Side-chain swaps in a nanobody against a nuclear transport factor 2 family protein

The target, a nuclear transport factor 2 family protein from Gilvimarinus, has this sequence: MKHWCTAVVLWLVSALAMAQHSIQVQDQVAAYNLHDADKYASYFHDDIEVYNYPDTPVTSGKGALIATTSRTFAQHEPTSEILKVIELNDKVITLERASYKVKGTRQQMDVVKIYQFQGGLIRRMTFMN

The starting nanobody has this sequence: QVQLVESGGGLAQAGGSLRLSCAASGRTLSDYGMAWFRQPPGKEREFVAAGFWSSGKTYYADSVKGRFTISRDNAKNTVYLQMNSLKPEDTAVYYCAATDPDLWQLGRGFVYWGQGTQVTVSS

Computed backbone of the complex, before any changes:
Amino acid sequence: MKHWCTAVVLWLVSALAMAQHSIQVQDQVAAYNLHDADKYASYFHDDIEVYNYPDTPVTSGKGALIATTSRTFAQHEPTSEILKVIELNDKVITLERASYKVKGTRQQMDVVKIYQFQGGLIRRMTFMN
Amino acid sequence: QVQLVESGGGLAQAGGSLRLSCAASGRTLSDYGMAWFRQPPGKEREFVAAGFWSSGKTYYADSVKGRFTISRDNAKNTVYLQMNSLKPEDTAVYYCAATDPDLWQLGRGFVYWGQGTQVTVSS
């Protein structure tokens, strides 16, 4: 009886945490679309690492993430639309449609992102084209 | 624009050392992530090492950890790959590459590439 109730509570907490990860990714994309670099960065762990699939690092650290994202917002006016979301364990996987300006012309690209969480924050983000 | 020129390749014996250099011209390297890639004969290009000095982080492929060290000299706008304990499987064309700090968010990682330098390790 007591172990059964404990298992049910742990199960419910785990399910809620998974739903929260997907919501945090959606809120992170919303901040990205507002070009609010500080709000965007607030969804990331201080030790965030960014990769190109599978394991090629492209940036690391929240300070670098804020600085480079601020320049990207100013220069490219990007937007991202989540087309699909999959949540599995500690990972959220999205198919996103990015739109951005290059030399005054908007380009469009579909990208898969893999978000991995630690302590409720995005610890690793991987781009897969 | 950033232009990257590798040097320091050549012939080494197994157990030996080489030091590769990547001289950058154009913008200051401190704003860029810098990496070394290699293409072994008949194989796809593969990641070797990267450095992001704004964060203080370096990264190594498992096959080179403990043997290779990436470093930089900002005054010379140059990145190095010190390769120790060389093995025949380290034989490859080695490429220097850089991120554009404004493009990684758009899914573009390493967009600037050197011409490559040959490293050959004999048994």

The site spans a strand region of the target, including Glu49 and Thr56 to Ser60, and a helical stretch from Ala64 to His76, with Tyr100 and Phe127 nearby. The nanobody meets it mainly through CDR2 and CDR3. Numbering is sequential along each chain and follows no antibody scheme. None of these binders has been made or tested, so all structures and binding effects are predictions. Swaps are always in the binder, and each design is built on and compared with the best design so far.

Design 1. Trp104Tyr alters a CDR3 residue that lies against the target's Val50, Val58, Thr59, Leu65 and Phe127 and also touches and hydrogen-bonds to Thr68. The modelled interaction gets weaker. Tyrosine keeps all of this except the contact with Phe127, suggesting that this largely nonpolar pocket needs the larger indole ring to fill it.

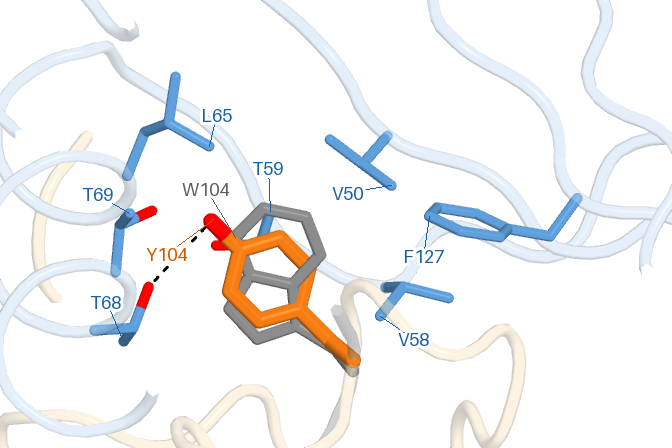
Trp104Tyr near the target's Val50, Val58, Leu65, Thr68 and Phe127, with the old side chain gray, the new one orange and target residues blue. Each close-up shows one of several predicted models, with close polar atoms joined by dashes; the discussion ignores those that don't recur across predictions.

Design 2. Ala50Ile enlarges a CDR2 residue that only grazes the target's Pro57. It scores below the starting design. Isoleucine rests on Pro57, but binder Ser55 loses its hydrogen bond to target Ser60, and binder Gln105 trades one with Tyr40 for one with Thr68. The added bulk may nudge the surrounding loops.

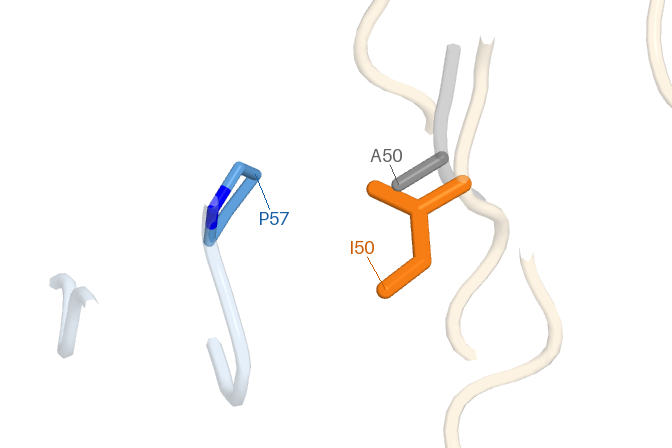
Ala50Ile beside the target's Pro57.

Design 3. Leu103Thr changes a CDR3 residue resting on the target's His76. Predicted binding is about the same, and the swap is not kept. Threonine still touches His76, while binder Asp102 gains a hydrogen bond to target Gln75. This contact apparently does not need a large hydrophobic side chain.

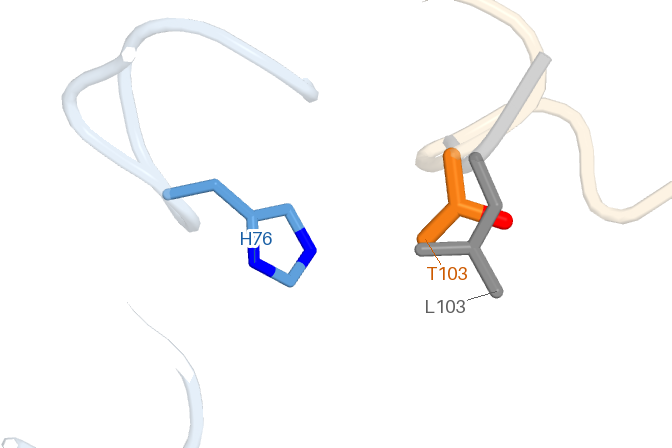
Leu103Thr beside the target's His76.

Design 4. Phe110Leu removes a CDR3 ring that sits against the target's Thr56. By the model, this design is less likely to bind. Leucine makes no lasting target contact, and despite gains in CDR2, the binder's Phe37 leaves Thr56 and its Phe47 and Tyr59 leave Pro57. The ring probably helps seat this whole aromatic cluster.

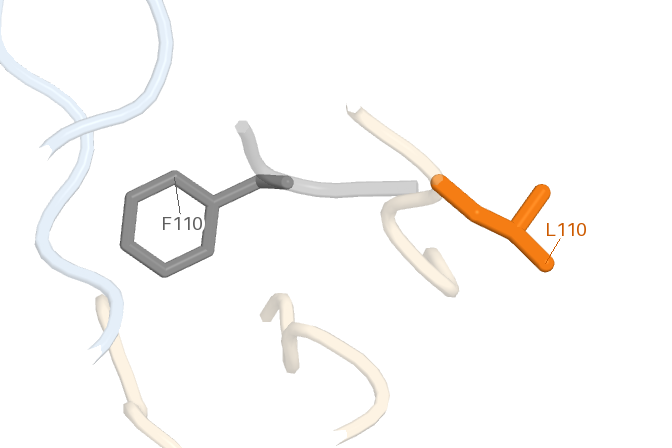
Phe110Leu, with the old binder laid onto the new pose and no target residue close enough to draw.

Design 5. In Phe52Leu, the original CDR2 ring covers the target's Pro57, Val58 and Thr59. The modelled interaction weakens. Leucine reaches the same residues, but other contacts go, including the hydrogen bond from binder Ser55 to target Ser60. A flat ring may support the loop better against this strand.

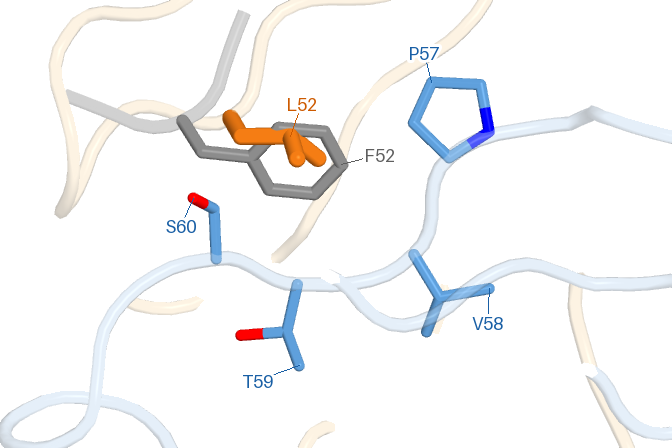
Phe52Leu with the target's Pro57 to Ser60.

Design 6. Lys57Arg replaces a CDR2 residue that forms a salt bridge with the target's Glu49. The design scores level with the start and is set aside. Arginine lies against Ser60 and makes no such bridge, so the ion pair seems to contribute little, or the new contact makes up for it.

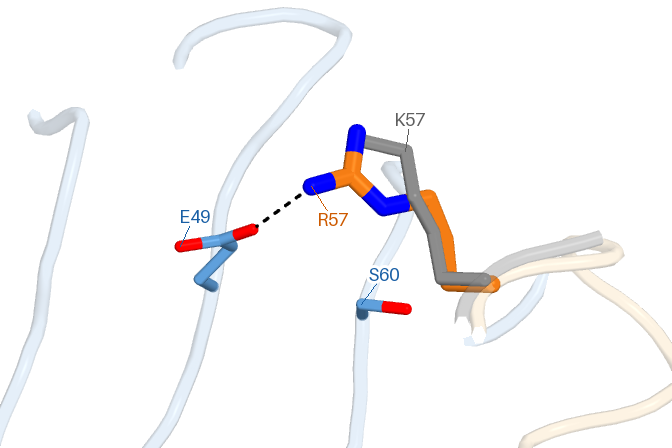
Lys57Arg near the target's Glu49 and Ser60.

Design 7. Tyr59Leu acts on a CDR2 residue that hydrogen-bonds to the target's Glu49 and Ser60 and lies against Glu49 and Pro57. It scores below the best design so far. Leucine retains only Pro57. Having no hydroxyl, it cannot make the hydrogen bonds, which likely explains the drop.

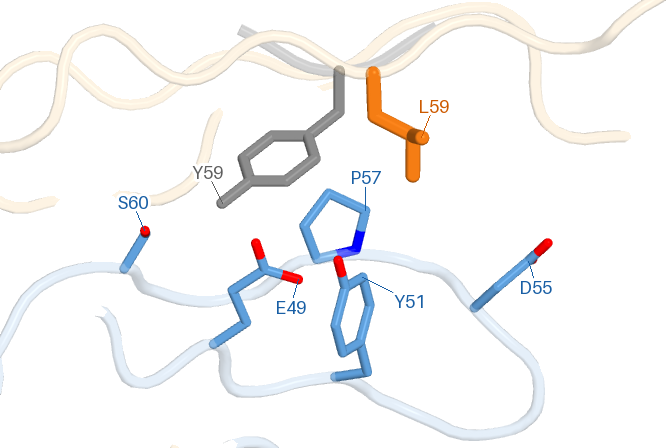
Tyr59Leu with the target's Glu49, Tyr51, Pro57 and Ser60.

Design 8. Thr99Ser + Leu106Ile + Gly109Asp falls entirely in CDR3. On the target, Thr99 touches Val58, Leu106 touches Thr72, His76 and Tyr100, and Gly109 skims Asn52 and Val58. The model finds this design less likely to bind and gives it no reliable placement. A charge beside nonpolar Val58 could be costly, but the swaps cannot be separated.

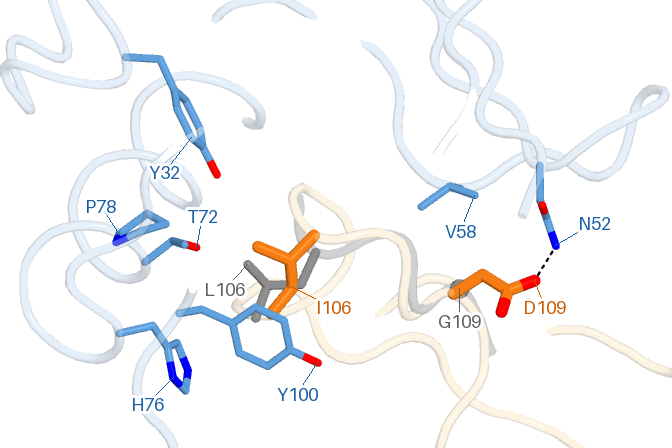
Leu106Ile and Gly109Asp near the target's Asn52, Val58, Thr72, His76 and Tyr100.

Design 9. Arg108Met takes the charge off a CDR3 residue that just brushes the target's Tyr100. The modelled interaction is essentially unchanged, and arginine stays. Methionine does settle against Tyr100, but this probably peripheral contact brings no net gain.

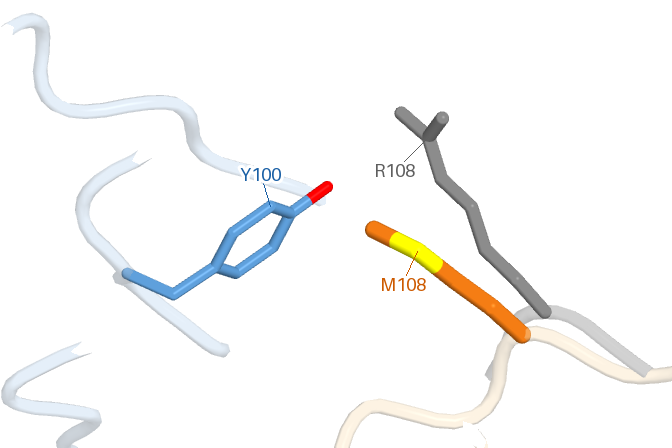
Arg108Met beside the target's Tyr100.

Design 10. Ser54Glu + Lys57Leu + Arg108Leu changes residues that, respectively, graze the target's Ala64, pair with Glu49 and graze Tyr100. The design scores far below the start, and its position on the target is uncertain. Removing two positive charges and adding a negative one may suit the area around Glu49 poorly, though no single swap can be blamed.

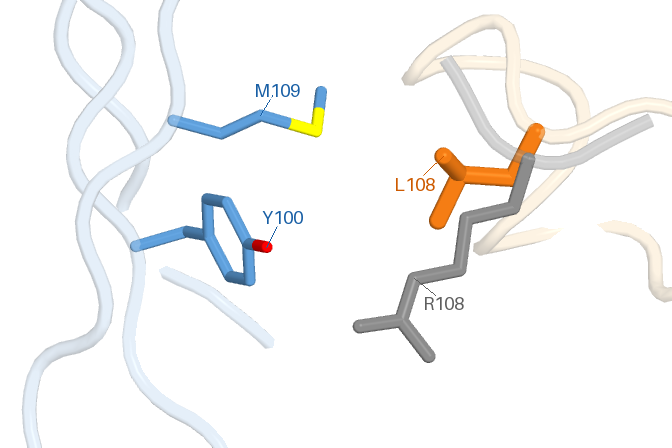
Arg108Leu near the target's Tyr100 and Met109, with the variant laid onto the earlier design's pose.

Design 11. Asp102Gln concerns a CDR3 residue that lies against the target's Arg71, forms a salt bridge with it, and hydrogen-bonds through its own backbone to Thr72. The modelled interaction gets stronger, making this the best design so far. Glutamine gives up the salt bridge, keeps the other contacts and extends to Gln75. Reach along the helix seems to matter more than an ion pair, which water can readily screen.

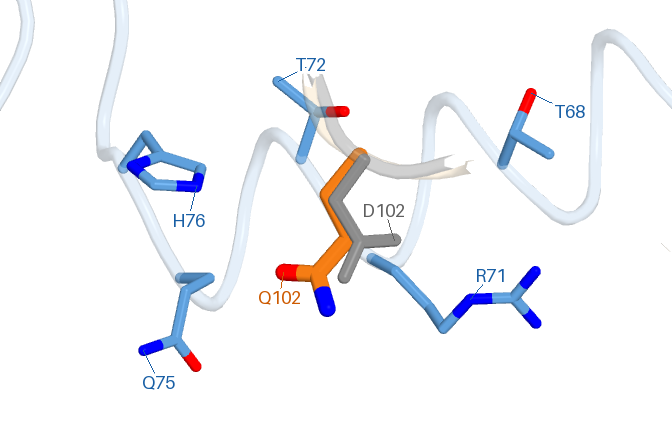
Asp102Gln with the target's Arg71, Thr72, Gln75 and His76.

Design 12. Pro101Ile, added to the Gln102 design, replaces a CDR3 proline that touches the target's Thr68. By the model, binding becomes far less likely, and no dependable pose emerges. Proline restricts the backbone, so it may hold the loop in the shape that presents binder residues 102 to 106.

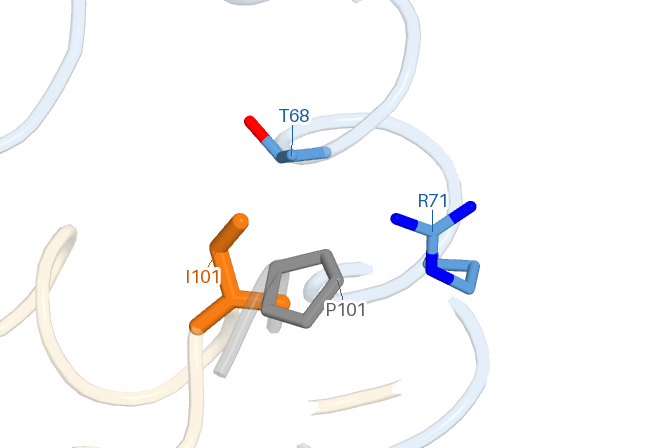
Pro101Ile near the target's Thr68 and Arg71.

Design 13. Leu106Phe + Gly109Ala + Phe110Tyr again alters CDR3. Leu106 meets the target's Thr72, His76 and Tyr100, Gly109 skims Asn52 and Val58, and Phe110 rests on Thr56. The design scores above the best design so far, and all three swaps are carried forward. Phe106 additionally reaches Pro78, Ala109 sits on Val58, and Tyr110 adds contact with Pro57 and a hydrogen bond to its backbone. Binder Gln102 and Gln105 gain hydrogen bonds to target His76 and Tyr32, respectively, although binder Pro101 leaves Thr68. Fuller packing and the new hydroxyl plausibly help, but the credit belongs to the set.

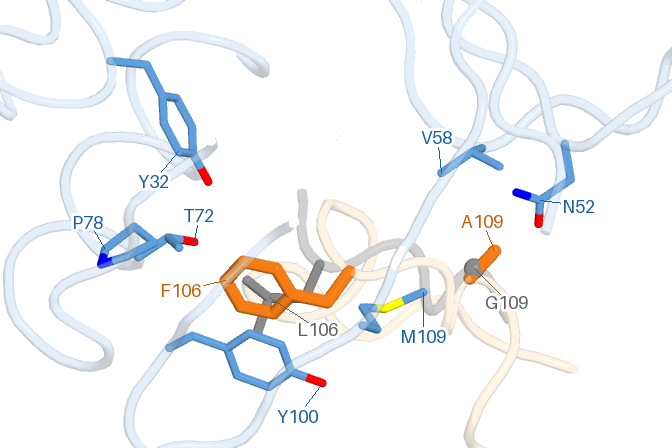
Leu106Phe and Gly109Ala near the target's Asn52, Val58, Thr72, Pro78 and Tyr100.

Design 14. Gly33Asn adds a side chain at a CDR1 position with no lasting target contact. The modelled interaction strengthens, and this becomes the best design so far. Asparagine hydrogen-bonds to the target's Thr59 and the backbone of Val58, probably satisfying polar groups on the strand that glycine cannot reach. Binder Gln105 now also lies against target Tyr32 and Phe127, while binder Asp31 loses a salt bridge with Arg71.

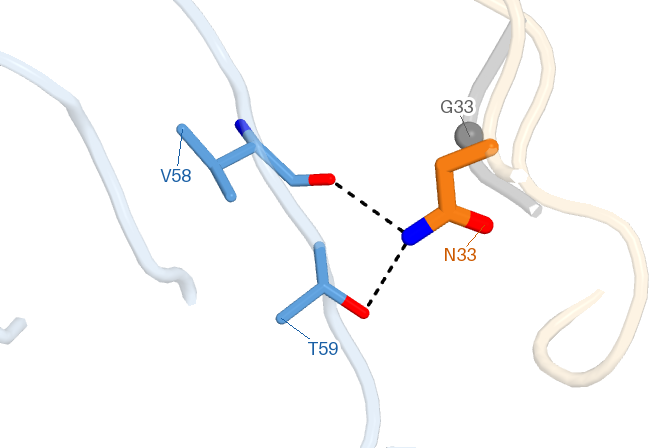
Gly33Asn with the target's Val58 and Thr59.

Design 15. Ser54Val + Leu103His + Phe106Tyr spans CDR2 and CDR3. Ser54 grazes the target's Ala64, Leu103 now touches His76 and Tyr100, and Phe106 lies among Thr72, Pro78, Ala98 and Tyr100. The result scores far below the best design so far. Val54 gains contact with Ala64, but His103 makes no stable contact and Tyr106 keeps only Tyr100. The hydroxyl may fit poorly in this fairly nonpolar recess, although either of the other swaps could be responsible.

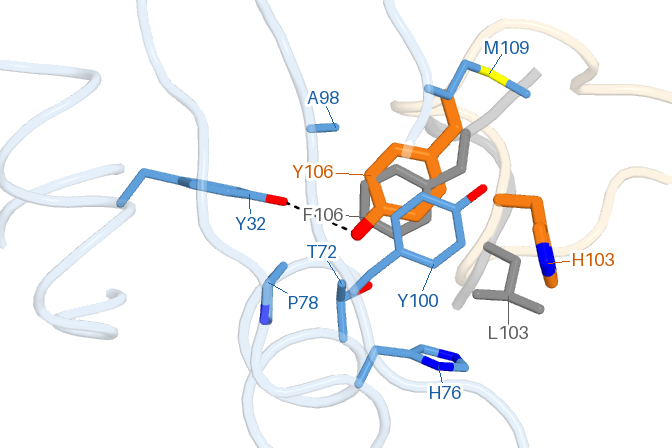
Phe106Tyr and Leu103His near the target's Thr72, His76, Pro78, Ala98 and Tyr100.

Design 16. Ser54Leu + Tyr59Ser + Tyr110Arg changes the serine near the target's Ala64 and two tyrosines. Tyr59 hydrogen-bonds to Glu49 and Ser60 and touches Pro57, while Tyr110 covers Thr56 to Val58 and bonds to the Pro57 backbone. The modelled interaction gets much weaker. Leu54 touches Ala64, but neither Ser59 nor Arg110 stays in contact with the target. Losing both rings is a likely cause, consistent with designs 4 and 7, though these swaps are not isolated.

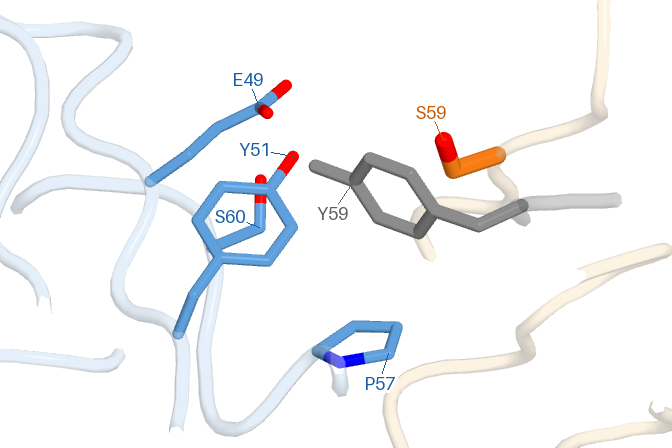
Tyr59Ser with the target's Glu49, Tyr51, Pro57 and Ser60.

The best overall is design 14, which carries Gly33Asn + Asp102Gln + Leu106Phe + Gly109Ala + Phe110Tyr. It scores far above the start, and its interface is predicted with confidence.

Its sequence is: QVQLVESGGGLAQAGGSLRLSCAASGRTLSDYNMAWFRQPPGKEREFVAAGFWSSGKTYYADSVKGRFTISRDNAKNTVYLQMNSLKPEDTAVYYCAATDPQLWQFGRAYVYWGQGTQVTVSS

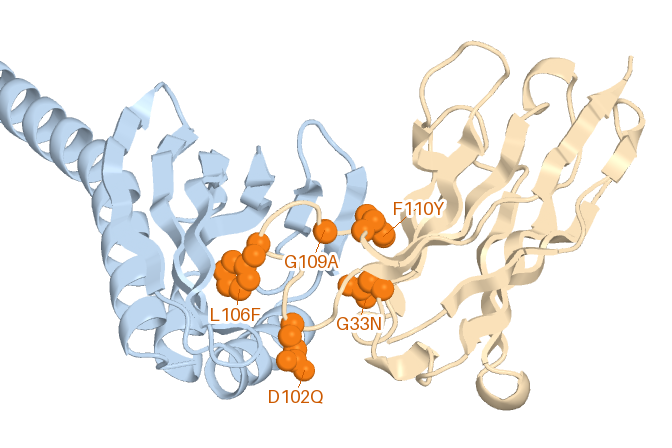
The whole final complex, with the target pale blue, the binder pale orange and side chains that differ from the start as orange spheres.

The predictions favor a binder that covers the target's Thr56 to Thr59 with aromatic rings, here Phe37, Phe47, Phe52, Tyr59 and Tyr110, and fills the pocket between Val50, Leu65 and Phe127 with Trp104. They also favor neutral hydrogen-bonding groups: Asn33, Ser55 and Tyr59 along the strands, Gln102 at the helix and Gln105 by the target's Tyr32. Binder Phe106 by the target's Pro78 and Tyr100, and a small Ala109 on Val58, are supported as a set with Tyr110. Salt bridges to the target's Glu49 and Arg71 appear dispensable, and binder positions 57, 103 and 108 each tolerate the single swap tried.

The predictions weigh against shrinking Trp104, putting leucine in place of the rings at binder positions 52, 59 or 110, enlarging Ala50 to isoleucine, and replacing Pro101. Larger residues at binder position 54 occur only in combinations that score far lower, so they warrant caution, though their own effect is unknown.